An aspartate on a helix of the Cryobacterium N-acetyltransferase lies where two loops of a nanobody meet, accepting a hydrogen bond from a tyrosine in each. All structures and changes in binding described here come from computation, not experiment.

The target sequence is: MAHEFAHEPDDRRYTLRVDGQLACIVDYAINGNIIALTRTYTQPPQRGHGYAAELVEFAVTDIEATTDYRIVSSCWYVSAWFERHPERTGLLAR

The starting nanobody is: EVQLVESGGGLVQPGGSLRLSCAASGRTSDLLFMAWFRQAPGQEREFVAGIYVEKGPTLYADSVRGRFTNSRDNSKNTLYLQMNSLRAEDTAVYYCAAKEYTDGSYSLGESGMNYWGQGTLVTVSS

Folding the sequences together gives this model.
């Protein structure tokens, strides 16, 4: 399966496409030096494959690599993701 | 422009190891991301592992996480893929790819890469 991760800043989101079909979205909002990850959505037929976890990993890593923003988790799924990845919690805002 | 040359492919038994190299030359200072993709016969090219050039964090496909390690030697402009615990399903042509910085939307999938190597064949056979 071809997984394509993308950053779409005009729409303030990260996306995952699987075999050309949009599978998962992470939305964000930026305020100052904070980036809030506000919504995680997986298309119903695409659920159960771990796509949201893959996309959050991509988004967090891209933010780390390309910005100095601190991350705020404003979404249950993203909060749970950081609980499972405590080594990445240094990227969170206070 | 950027040129990418892969090496290190070969035949290996299941459970074995190989290390792939990708030498980059040309205008490498504008790169955002370098990556390995692979293509098995009859399949689409798929992402394997990648590294952000400036700060160095890495991404891995779930199928290779824990078995493959991506690294880069900045002094030689060389991307490495250490492949351990190889399986038959890892058999593929492995491609090095690179992506330039952009202000707008970008993809780290196949369609988002600006430069490609010619590939190196890895065969894992029992």
């Amino acid at each position: 399966m071809a997984h394509e991760f993308a950053h779409e800043p005009d729409d303030r989101r990260y996306t995952l496409r699987v075999d050309g079909q949009l599978a998962c979205i992470v939305d964000y909002a930026i305020n100052g030096n904070i980036i809030a990850l506000t919504r995680t959505y997986t298309q119903p037929p695409q659920r159960g494959h771990g796509y949201a976890a893959e996309l959050v990993e991509f988004a967090v890593t891209d933010i780390e690599a390309t910005t100095d923003y601190r991350i705020v988790s404003s979404c249950w799924y993203v909060s749970a993701w950081f609980e499972r990845h405590p080594e990445r919690t240094g990227l969170l805002a206070r | 422009e950027v040129q990418l040359v892969e090496s290190g492919g070969g035949l290996v038994q299941p459970g074995g190891s190989l290390r792939l190299s990708c030498a980059a030359s040309g205008r490498t200072s504008d790169l955002l991301f370098m990556a390995w993709f692979r293509q098995a016969p009859g399949q689409e090219r798929e992402f394997v592992a990648g590294i952000y050039v400036e700060k160095g964090p890495t991404l891995y496909a779930d199928s290779v996480r824990g078995r493959f390690t991506n690294s880069r030697d900045n002094s030689k402009n060389t991307l490495y893929l250490q492949m351990n615990s190889l399986r038959a399903e890892d058999t593929a042509v492995y491609y090095c790819a690179a992506k330039e910085y952009t202000d707008g939307s970008y993809s780290l999938g196949e369609s988002g890469m600006n430069y490609w190597g010619q590939g190196t064949l890895v065969t894992v056979s029992s």

Numbering is sequential along each chain and follows no antibody scheme. The aspartate is target Asp62, and the tyrosines are binder Tyr52 in CDR2 and Tyr106 in CDR3. CDR2 rests against the helix, while CDR3 pairs its backbone with a target strand at Phe5 and His7. Each trial mutates the current lead, initially this nanobody, and mutations carry forward only when the variant replaces it.

In trial 1, Tyr106Asn + Ser107Ile gives a large predicted loss. In the current lead, Tyr106 bonds to target His7 and Asp62, and Ser107 to the backbone of target Phe5. The variant cannot be placed reliably, so disruption of these bonds is only an inference.

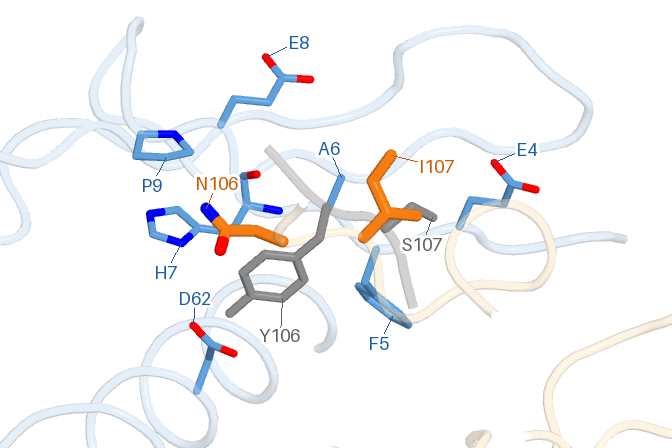
Tyr106Asn + Ser107Ile is overlaid on the earlier pose, with old side chains gray, new ones orange, and target residues including Phe5, His7 and Asp62 blue. Dashes in these pictures mark polar contacts in a single prediction; the discussion ignores those that don't recur across predictions.

Trial 2, Tyr52Lys + Ser107Gly + Leu108Ile, underperforms badly in silico. Tyr52 normally covers target Thr61, Asp62, Ala65 and Thr66, while Leu108 meets target Phe58. Lysine may be a poor substitute for a broad ring, but no dependable structure emerges, and the three effects cannot be separated.

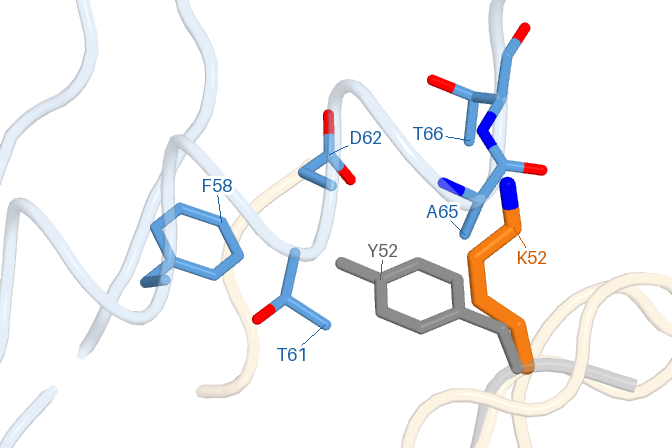
Tyr52Lys is superimposed on the earlier pose beside target Thr61, Asp62, Ala65 and Thr66.

With Gly109Asn in trial 3, predicted affinity is essentially unchanged. The CDR3 glycine only grazes target Glu4 and Phe5. Asparagine makes a hydrogen bond to Glu4, but binder Ser111 loses its own, so the two may cancel. Glycine stays.

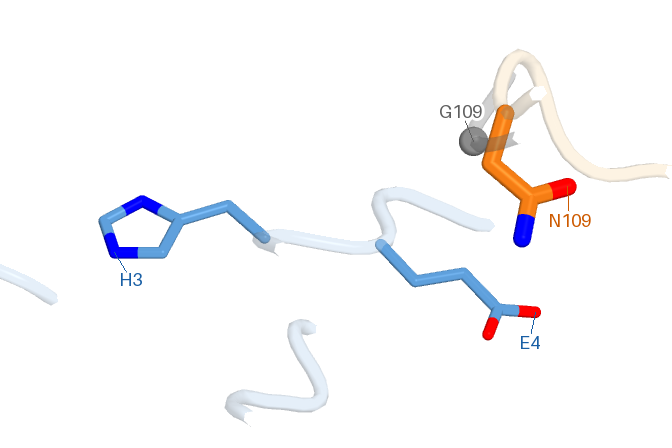
Gly109Asn appears beside target His3 and Glu4.

In trial 4, Pro57Asn is predicted to bind much more tightly. The CDR2 proline rests on target Thr61, Glu64 and Ala65. Asparagine keeps the latter two contacts and adds a hydrogen bond to Glu64, which proline cannot donate and which plausibly explains the gain. This variant becomes the current lead.

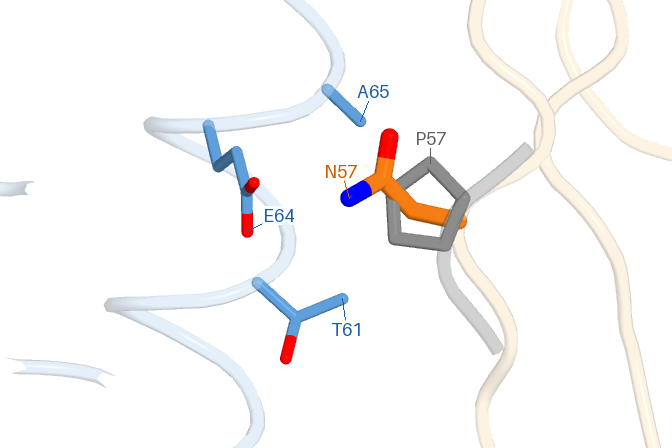
Pro57Asn is shown with target Thr61, Glu64 and Ala65.

Trial 5, Leu32Phe + Asn57Pro + Tyr101Val, yields a predicted loss. In CDR1, phenylalanine settles against target Thr66, which leucine hardly reaches, while position 101 in CDR3 makes no lasting contact either way. Restoring proline removes the bond to target Glu64, the likeliest cause given trial 4.

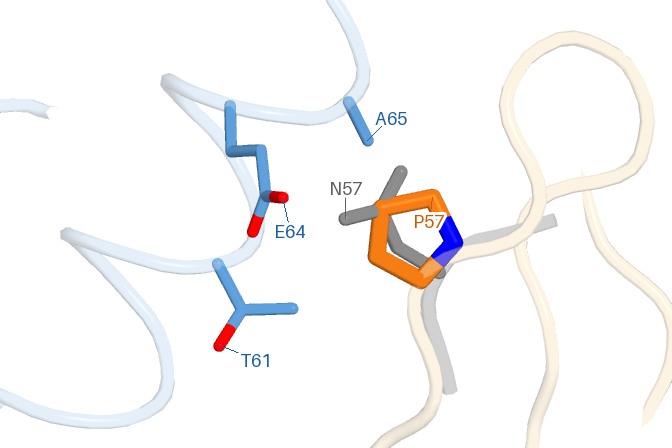
Asn57Pro is shown with target Thr61, Glu64 and Ala65.

For Asn57Trp + Tyr106Ile in trial 6, predicted affinity decreases sharply. The mutations remove the side chains that bond to target Glu64 and Asp62. Either could be responsible, and the new arrangement is too uncertain to interpret.

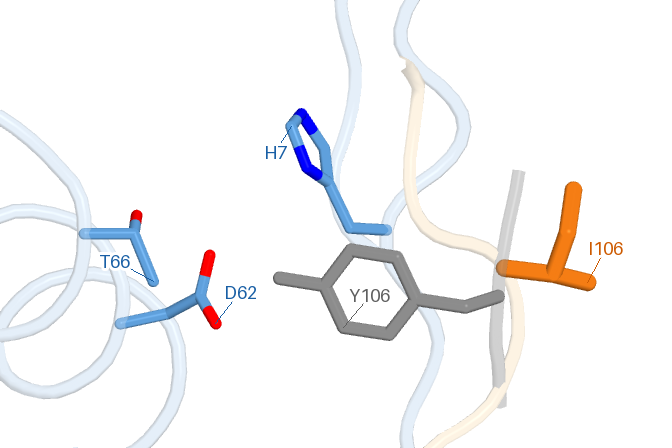
Tyr106Ile is laid over the earlier pose near target His7, Asp62 and Thr66.

In trial 7, Asp30Ser + Lys99Leu outperforms the current lead in silico and replaces it. Neither position, in CDR1 and CDR3 respectively, touches the target consistently before or after. Removing these charges might alter how the loops settle, but the contacts do not explain the gain.

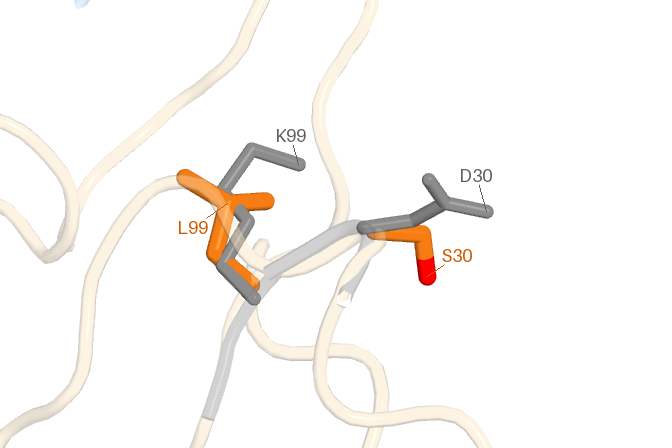
Asp30Ser + Lys99Leu is shown with no target residue near enough to draw.

Trial 8, Gly109Met, is expected to be a much weaker binder. Where glycine skims the target, methionine lies against its His3 and Glu4. Since asparagine is tolerated here, the trouble may be a long, nonpolar side chain covering a charged residue without offering a hydrogen bond.

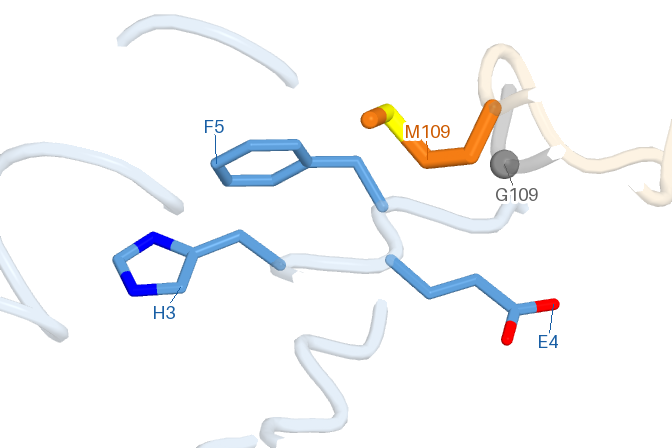
Gly109Met appears alongside target His3, Glu4 and Phe5.

Tyr106Asp, in trial 9, brings a large predicted loss. This single mutation isolates the tyrosine, whose ring lies on target His7 and which bonds to target Asp62. No trustworthy pose results, but aspartate would presumably forfeit the packing and bring a negative charge toward another.

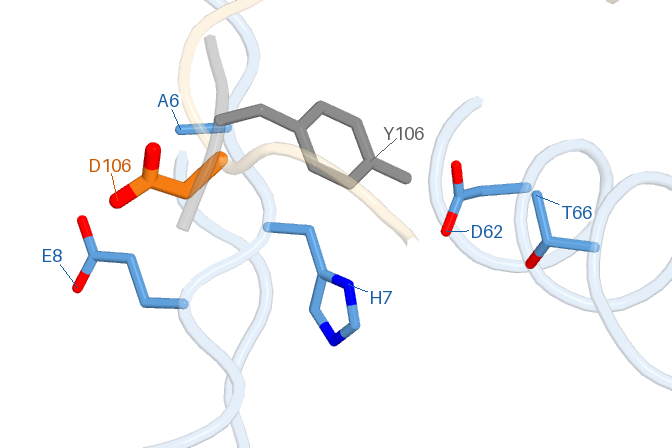
Tyr106Asp is overlaid on the earlier pose near target His7, Glu8 and Asp62.

In trial 10, Thr58Val + Tyr106Asn + Ser107Asp is predicted to bind far more weakly. In the current lead, Thr58 only brushes target Thr61, and Ser107 the target strand. The variant's contacts are uncertain, but trial 9 makes the missing tyrosine the chief suspect.

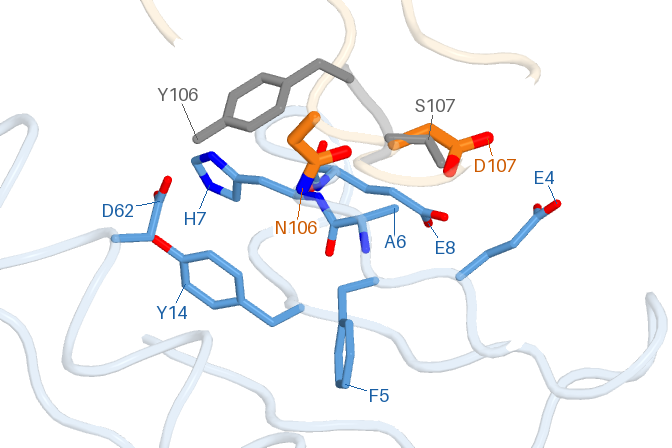
Tyr106Asn + Ser107Asp is superimposed on the earlier pose near target Glu4, Phe5, His7 and Asp62.

Trial 11, Leu108Phe, underperforms in silico. Both residues pair with the backbone of target Phe5 and lean on target Phe58, and binder Tyr106 even gains contacts. The contacts therefore give no clear reason, although the larger, stiffer ring may fit less comfortably.

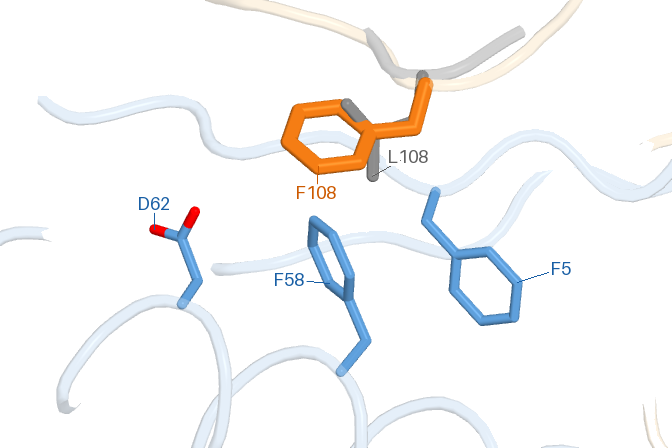
Leu108Phe is shown among target Phe5, Phe58 and Asp62.

With Gly104Ile + Ser107Tyr in trial 12, predicted affinity decreases steeply. Tyrosine adds packing on target Ala6, while position 104 stays marginally in touch with target Pro9 and leaves His7. These small shifts hardly account for the result; perhaps CDR3 needs glycine's flexibility or cannot accommodate the bulk.

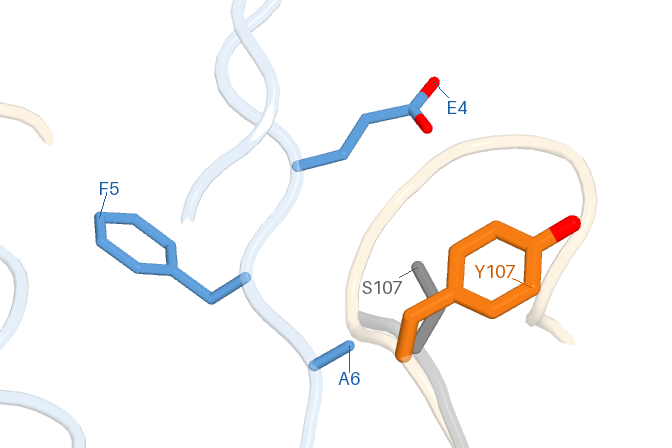
Ser107Tyr appears beside target Glu4, Phe5 and Ala6.

In trial 13, Leu59Gln + Gly104Ile produces a large predicted loss. Glutamine retains the CDR2 leucine's contacts with target Phe58 and Thr61 and adds a bond to the Phe58 backbone. Elsewhere, binder Arg65 loses a salt bridge to target Glu57, and binder Lys55 nears the similarly charged target Arg94. Ile104 again just grazes target Pro9; its presence in both this loss and the previous one is suggestive but not conclusive.

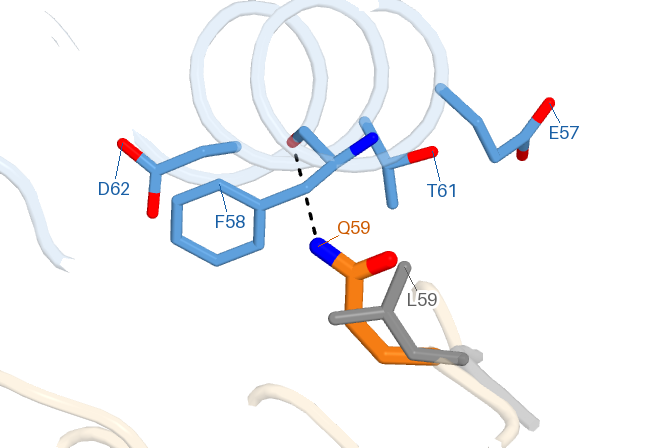
Leu59Gln is shown with target Glu57, Phe58, Thr61 and Asp62.

Trial 14, Leu32Phe + Tyr101Val + Met113Phe, is expected to be a stronger binder and becomes the current lead. Phe32 rests on target Thr66, while positions 101 and 113 still lack persistent contacts. CDR3 nevertheless engages more fully: the Gly104 backbone bonds to target His7, Ser105 meets target Pro9, and Tyr106 reaches target Phe58. This apparently outweighs losing the bond from Tyr52 to target Asp62 and the Arg65 salt bridge. Two of these mutations also appear in trial 5, but none is tested alone, so the credit belongs to the set.

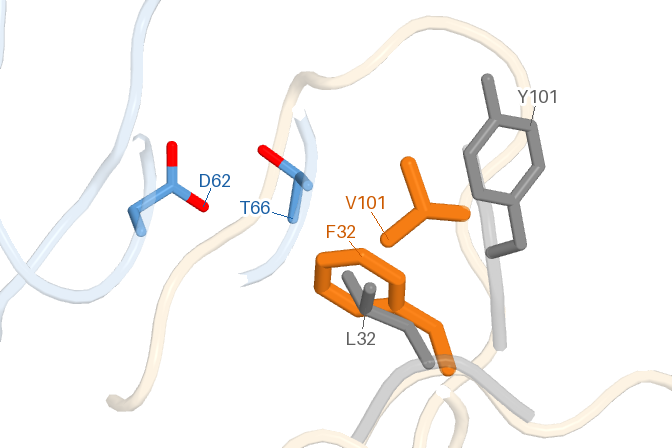
Leu32Phe + Tyr101Val appears with target Asp62 and Thr66.

In trial 15, Asn57Ser + Gly109Leu underperforms by a wide margin in silico. Serine preserves the bond to target Glu64 and the contact with Ala65, while leucine presses on target Glu4. The resemblance to Gly109Met points toward the nonpolar leucine, though serine may contribute.

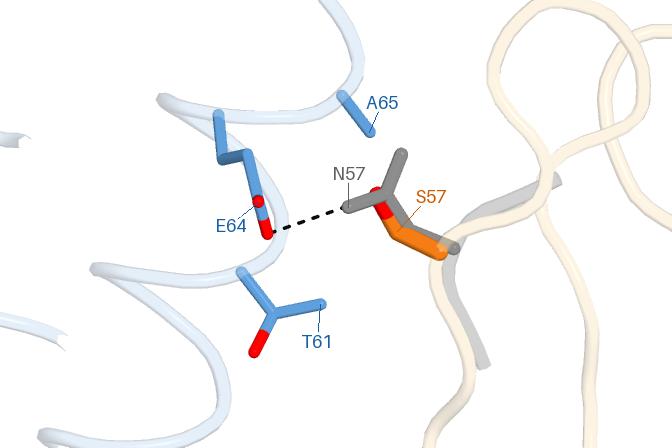
Asn57Ser is shown beside target Thr61, Glu64 and Ala65.

Leu59Ile, in trial 16, leaves predicted binding about level. Both isomers lie against target Phe58 and Thr61, suggesting that this patch accepts either branching pattern. The current lead keeps leucine.

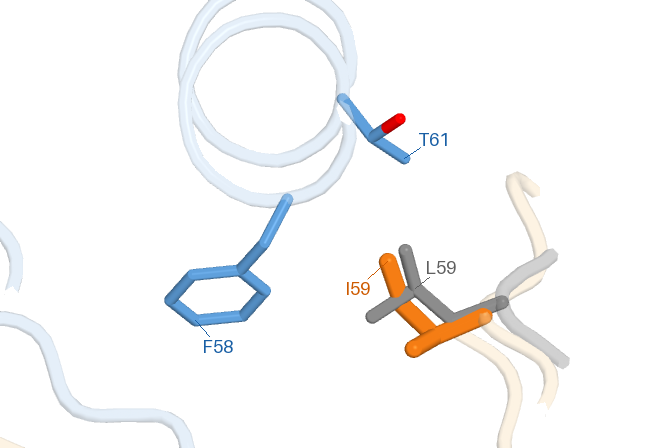
Leu59Ile appears with target Phe58 and Thr61.

In trial 17, Lys55Asp is predicted to bind much more weakly. The CDR2 lysine bonds to the backbone of target Glu64 and Thr67 and forms a salt bridge with Asp68. Aspartate retains only the packing on target Ala65, a contact that binder Asn57 now loses. The end of a helix exposes carbonyl oxygens, and with an acidic residue nearby it probably suits a positive charge and repels a negative one.

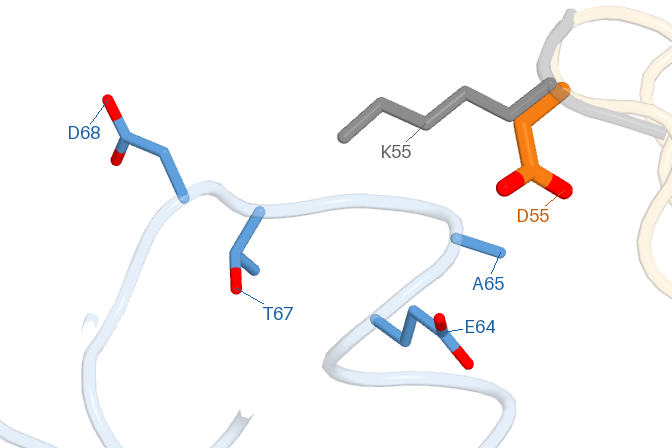
Lys55Asp is shown with target Glu64, Ala65, Thr67 and Asp68.

The best design overall comes from trial 14 and represents a large predicted gain over the start. It carries Asp30Ser + Leu32Phe + Pro57Asn + Lys99Leu + Tyr101Val + Met113Phe.

Its sequence is: EVQLVESGGGLVQPGGSLRLSCAASGRTSSLFFMAWFRQAPGQEREFVAGIYVEKGNTLYADSVRGRFTNSRDNSKNTLYLQMNSLRAEDTAVYYCAALEVTDGSYSLGESGFNYWGQGTLVTVSS

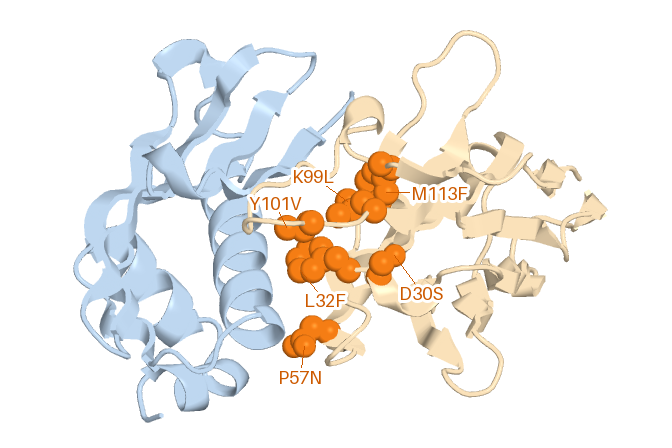
The final complex shows the target in pale blue and the binder in pale orange, with side chains that differ from the start as orange spheres.

The predictions favor a binder that holds both the target's helix and its neighboring strand. At the acidic end of the helix, they favor a positive side chain at binder position 55 and a small hydrogen bond donor at 57, where asparagine gives the only gain traced to one mutation. Along the helix, binder Tyr52 and Phe32 supply aromatic packing, though neither is tested alone, and position 59 takes leucine or isoleucine.

In CDR3, the predictions favor Tyr106, which links target His7 to Phe58 and Asp62, and leucine over phenylalanine at 108; both positions also pair with the strand's backbone. Ser30, Leu99, Val101 and Phe113 belong to favorable combinations without directly holding the target. The changes to avoid are replacing Tyr106, reversing the charge at 55, placing a large nonpolar side chain at 109 and, less certainly, adding bulk at Gly104.